# A minibinder for the reductase component of p-hydroxyphenylacetate 3-hydroxylase

The target was the reductase component of p-hydroxyphenylacetate 3-hydroxylase from Burkholderiales. Its binding site was a patch of strands and loops bordered by helices, with several arginines around the edge.

Target sequence: MDAPTSAALRAALGRFATGVTIVTTRAPDGAPVGLTVNSFNSVSLQPPLVLWSLARASRARVVFEAGSHWAVHVLRADQRALAQRFARRDADRWAGVAWTEGAGGVPLLPQALAWFECRAVQILPGGDHLILLGEVLRCRSAEGEPLLYHRGAFAALAPGQSTCTASNAGCSASSQ

Starting design, a 74-residue minibinder: SREFSEKEIEFLRRFLRNLIEQGFLSREDAREIFEDIVRKRRETGKSLEELIDEFLEDYPDGMEFFYDITELEN

None of these binders was made or assayed, and all structures and binding effects were computed.

The binder's long C-terminal loop ran across target residues T36, N38 and Y149 toward the helix bearing R10. Its first helix and the following turn met the target around Q84 and F154. Each variant was built on, and compared with, the best design up to that point, called the template.

## The C-terminal loop and the turn after the first helix

Predicted binding after Y67Q was far worse than that of the template. Binder Y67, in the C-terminal loop, had rested against target R10, whereas the glutamine variant could not be placed reliably on the target. An aromatic ring offers arginine a broad face, which glutamine probably could not replace.

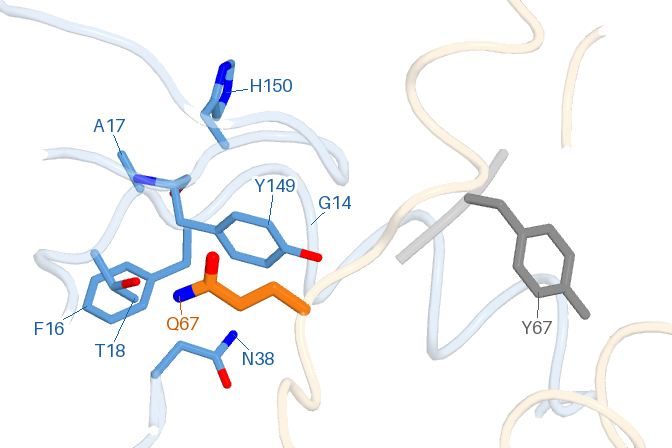
Y67Q is laid onto the template's pose near target G14, N38 and Y149, with the old side chain gray, the new one orange and target residues blue. These views use one predicted model apiece and draw its polar contacts as dashes; the discussion ignores those that don't recur across predictions.

Together, Y59D, E64W and F66H were predicted to make the binder hold the target less well. Binder Y59, on the third helix, had touched target R89. In the loop, E64 had formed a salt bridge with target R10, and F66 had lain against target R10, L13, G14 and Y149. No dependable binding geometry emerged, and the loss could not be assigned to one substitution.

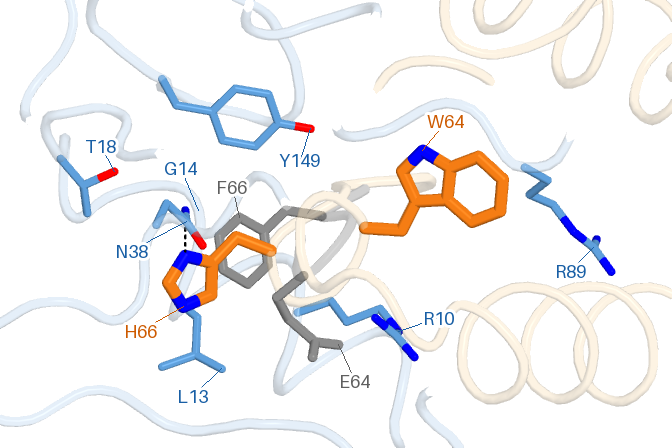
F66H and E64W are shown with target R10, L13, N38 and Y149.

Computed affinity after Q22K, F24Q and D29Y was greatly reduced. Binder Q22, on the first helix, had hydrogen-bonded to target R80 and the F154 backbone, while F24 had nestled against target A87, Y149 and F154. Binder D29, on the second helix, had no steady partner. The variant's placement was uncertain, but a positive charge near arginine and the loss of a ring from a hydrophobic patch were both plausible costs.

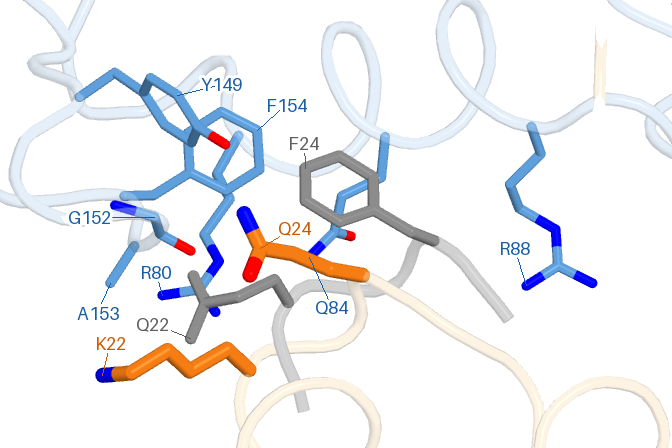
Q22K and F24Q are laid onto the template's pose beside target R80, Q84, Y149 and F154.

In the variant with the loop substitutions L25A, F65E and Y67A, the modelled interaction was severely weakened. Binder L25 had only grazed target R88, while F65 had met target R10 through its backbone and Y67 had leaned on the same arginine. No trustworthy complex was obtained. Removal of the Y67 ring may have contributed, as it appeared to in Y67Q.

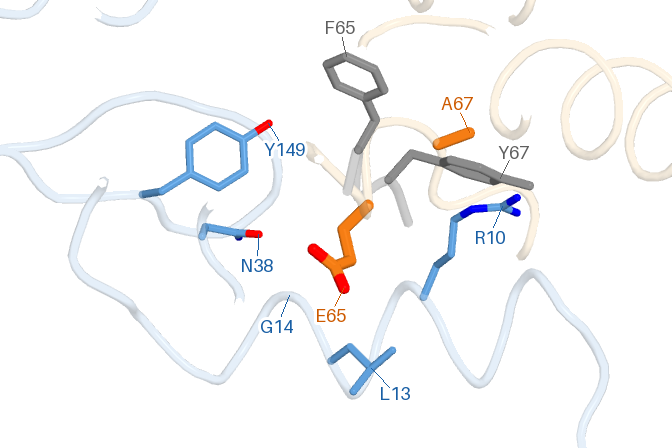
F65E and Y67A are shown with target R10, L13 and Y149.

D61F, within the C-terminal loop, was predicted to disfavor binding. The aspartate had touched target L35, hydrogen-bonded to S58 and paired with R93. A phenyl ring can make neither polar interaction, a likely explanation, although the new contacts could not be established.

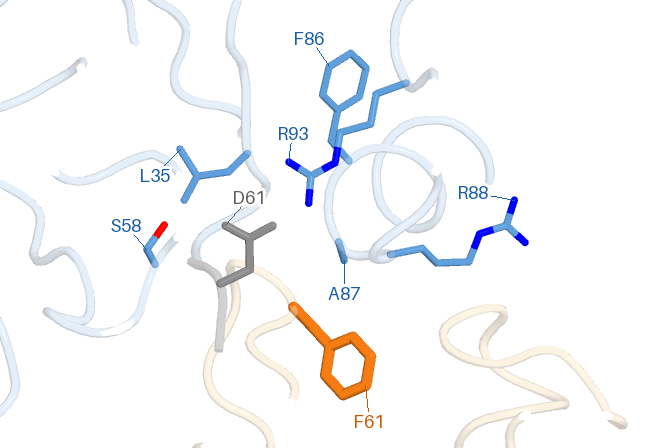
D61F is shown among target L35, S58 and R93.

## Contacts with the target strands and their margins

Predicted binding after E64K and F66E was better than that of the template. Binder position 64 gave up its salt bridge with target R10 and its hydrogen bonds to Y149 and H129. The lysine instead lay along target H129 and hydrogen-bonded to S53, keeping the backbone bond to N38. Binder E66 lost the ring's contacts with target R10 and L13 but stayed against G14 and Y149. It added hydrogen bonds to target Y149 and the backbone of R151 and G152, and carboxylates are well suited to backbone amide groups. The new bonds apparently outweighed the old, though neither substitution could be credited alone. Both entered the template.

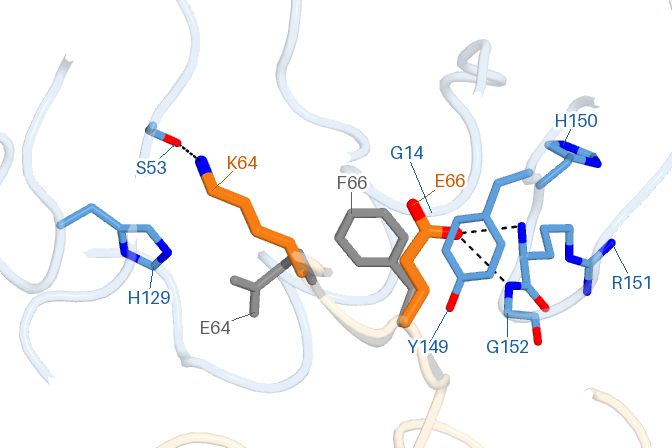
E64K and F66E are shown with target S53, H129, Y149, R151 and G152.

G23S, E49Y and K64M were together expected to make the design bind far worse. Binder M64 remained against target H129 but lacked the bond to S53. On the third helix, Y49 still touched target A7 but lost the glutamate's hydrogen bonds to S6 and A7. In the turn, S23 added contact with target Q84, while neighboring F24 parted from target Y149. Lost polar bonds and a disturbed turn may both have mattered.

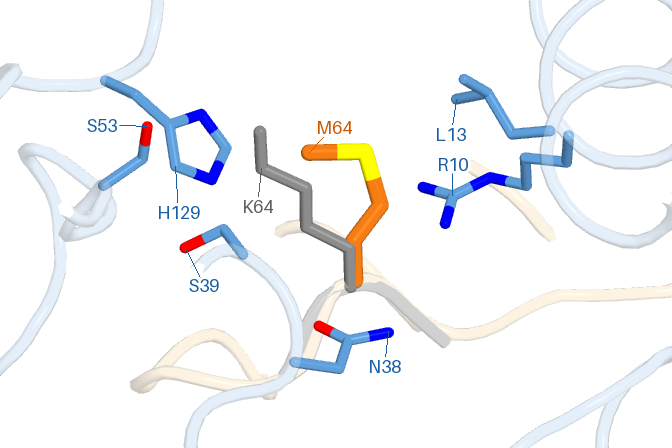
K64M is shown with target N38, S53 and H129.

Computed affinity after M63A was sharply reduced. The binder's methionine had fitted against target T36, V37, N38 and Y149, with its backbone bonded to that of T36. The alanine variant had no well-defined position on the target, suggesting that the long, flexible hydrophobic side chain had anchored the loop.

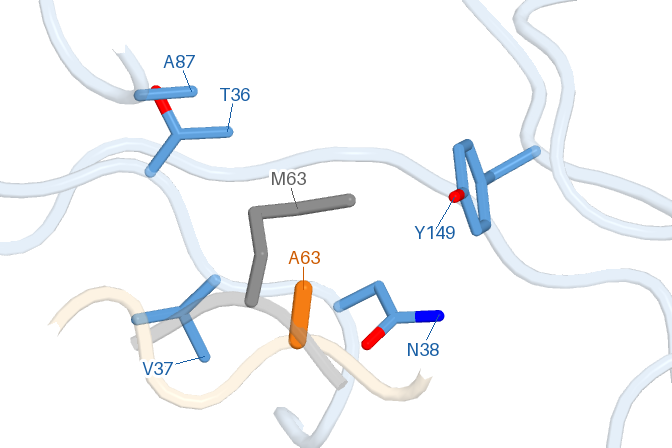
M63A is shown with target T36, V37, N38 and Y149.

In the P60F variant, the modelled interaction was greatly strengthened. In the template, this proline at the start of the binder's loop had only brushed target S58. Phenylalanine settled against target A87 and R88, and its backbone hydrogen-bonded to R89. Elsewhere, binder K64 gained contact with target S39, while hydrogen bonds to target R80 and S6 disappeared. The ring probably covered surface beyond proline's reach, and a less constrained backbone may have helped. P60F was carried forward.

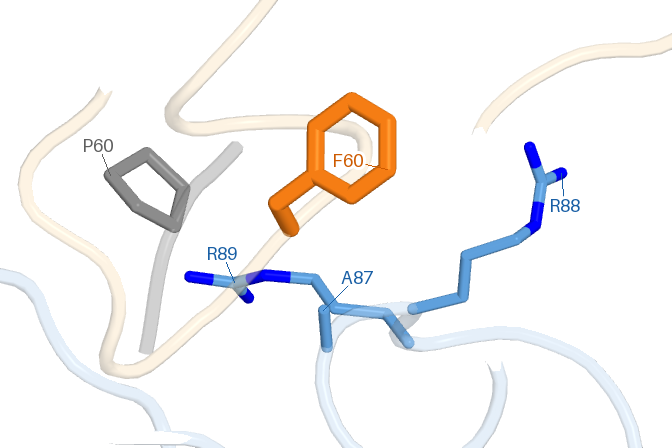
P60F is shown beside target A87, R88 and R89.

The pairing of F60W and K64M was predicted to disfavor binding. Binder W60 touched target A87 and hydrogen-bonded to its backbone, but no longer engaged R88 or R89. Binder M64 lost the contacts with target S39 and S53. Either the bulkier ring or the missing polar tip could have been responsible.

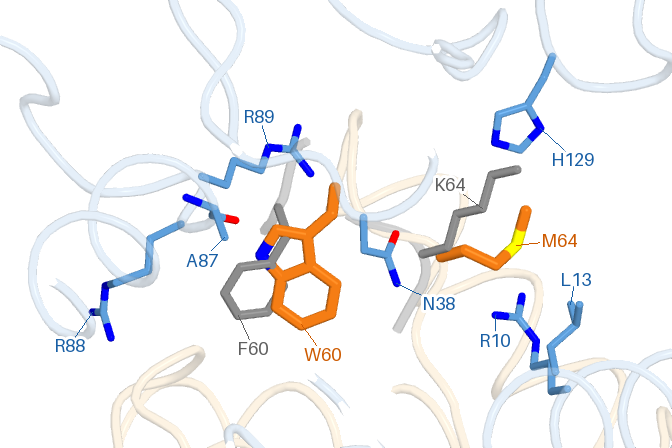
F60W and K64M are shown with target N38, A87, R88 and H129.

Predicted binding after K64H was on par with that of the template. Histidine kept the hydrogen bonds to target N38 and S53 and stayed against H129, gaining a bond there while losing touch with S39. A polar group able to reach target S53 therefore seemed to matter more than lysine's full charge. The template retained K64.

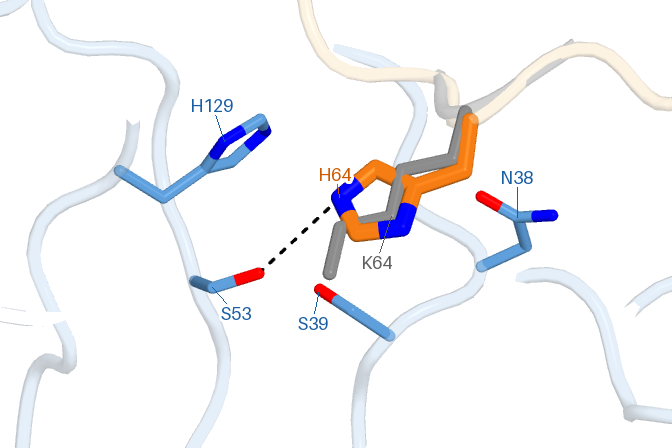
K64H is shown with target N38, S39, S53 and H129.

## Around target Q84 and the segment from Y149 to F154

Q22F and Y67L were computed to make the design bind much worse. Binder F22 kept its backbone bond to target Q84 but lost the glutamine's contacts with A153 and F154, and L67 scarcely reached target A7 and R10. The loop's backbone bonds to target T36 and N38 also vanished, as did the bond from binder N18 to target G152. New contacts with target D90 and S6 apparently did not offset this widespread loosening.

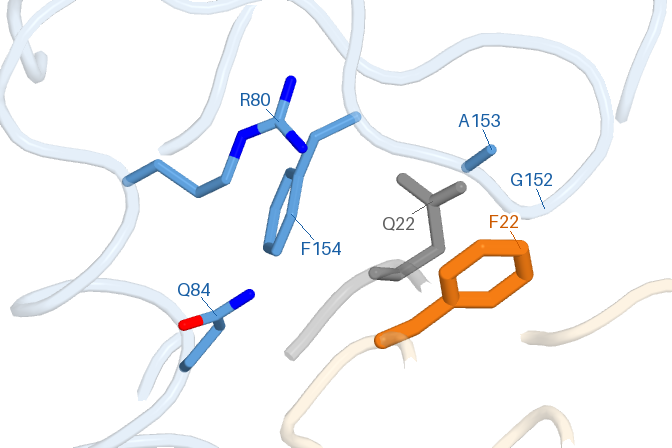
Q22F is shown with target Q84, A153 and F154.

Expected affinity after G23T and K64T was much reduced. Binder T23 hydrogen-bonded to target Q84, which glycine had hardly touched. Binder T64 made backbone bonds to target N38 and Y149 but lost S39, S53 and H129. Threonine was probably too short at position 64, and its branched side chain may also have strained the turn at 23.

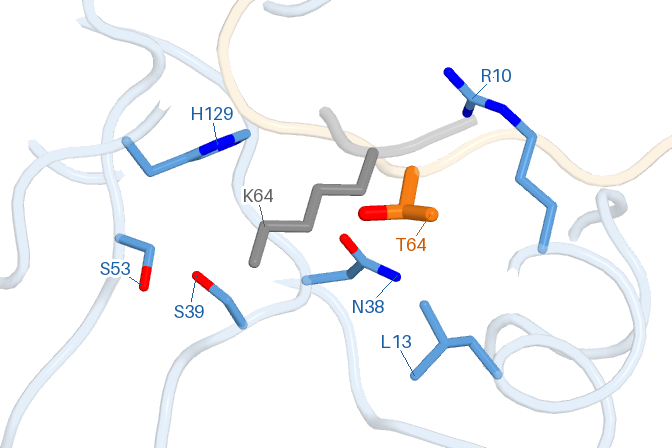
K64T is shown with target N38, S39, S53 and H129.

In the variant with K64H and E66Y, the modelled interaction was preserved. Binder H64 again bonded to target S53. Binder Y66 kept the contacts with target G14 and Y149, added L13, and bonded backbone to backbone with G152, although the bond to R151 was lost. Since K64H alone had been about neutral, a negative charge at 66 appeared dispensable. The template was unchanged.

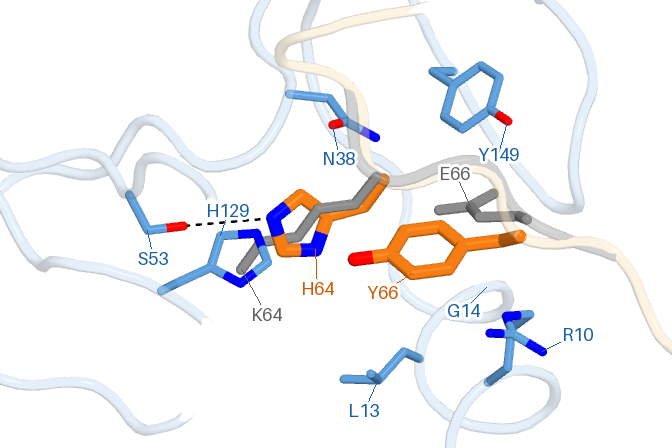
K64H and E66Y are shown with target L13, G14, S53, H129 and Y149.

## The binder helices and the arginine border

The combination of D29E, Y59M and F65W was predicted to favor binding. Binder E29, one methylene longer than the unengaged aspartate, formed a salt bridge with target R88. Binder M59 kept the tyrosine's backbone bond to target R89, and W65, like the phenylalanine before it, only skimmed target R10 and Y149. Binder Q22 also closed against target F154. The salt bridge was the most evident gain, but its effect was not isolated. All three substitutions joined the template.

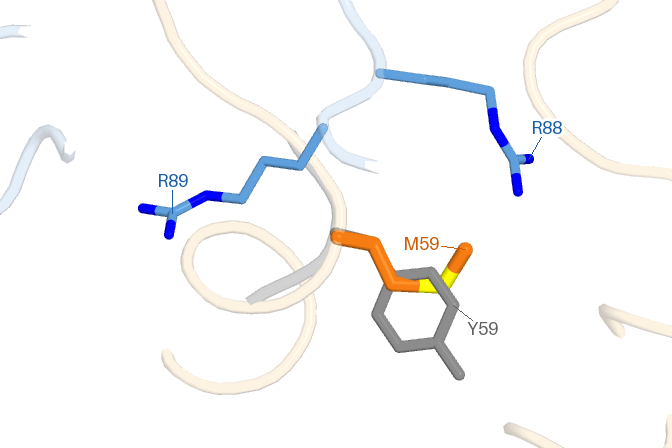
Y59M is shown beside target R88 and R89.

Predicted binding after N18S and E49M was worse than that of the template. On the binder's first helix, the shorter serine lost the hydrogen bond to the target G152 backbone. Binder M49 still lay against target S6, A7 and R10, but without the glutamate's hydrogen bonds or salt bridge. The backbone bond between binder M63 and target T36 was also lost. Other binder residues gained bonds to target G152 and R10, seemingly too little to compensate.

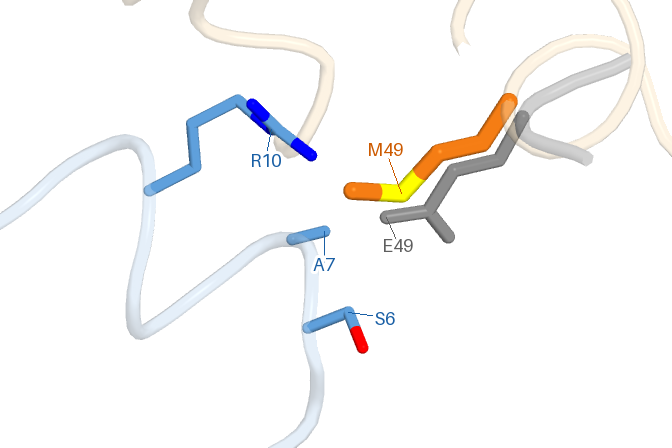
E49M is shown with target S6, A7 and R10.

## What the site asked of a binder

The best design carried D29E, Y59M, P60F, E64K, F65W and F66E. It was predicted to bind far better than the starting design, with a confidently modelled interface.

Final sequence: SREFSEKEIEFLRRFLRNLIEQGFLSREEAREIFEDIVRKRRETGKSLEELIDEFLEDMFDGMKWEYDITELEN

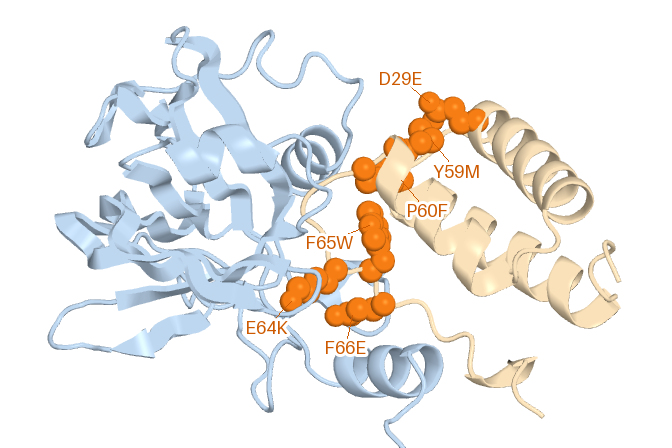
The final complex is shown with the target pale blue, the binder pale orange and the side chains that differ from the start as orange spheres.

The predictions favored a binder loop with phenylalanine at 60 against target A87 and R88, aspartate at 61 near target S58, methionine at 63 against target T36 and Y149, and tyrosine at 67 on target R10. Single substitutions supported each of these choices. Binder position 64 suited lysine or histidine, both of which reached target S53 and H129, and position 66 accepted glutamate or tyrosine.

On the less direct evidence of combined substitutions, the predictions also favored binder amides at 18 and 22 facing the target backbone, glycine at 23, phenylalanine at 24, and glutamates at 29 and 49 facing target R88 and R10. They argued against trimming binder M63, removing the Y67 ring or putting a hydrophobic ring in place of D61. Variants with a short or nonpolar residue at 64 also fared worse, though always in the company of other changes.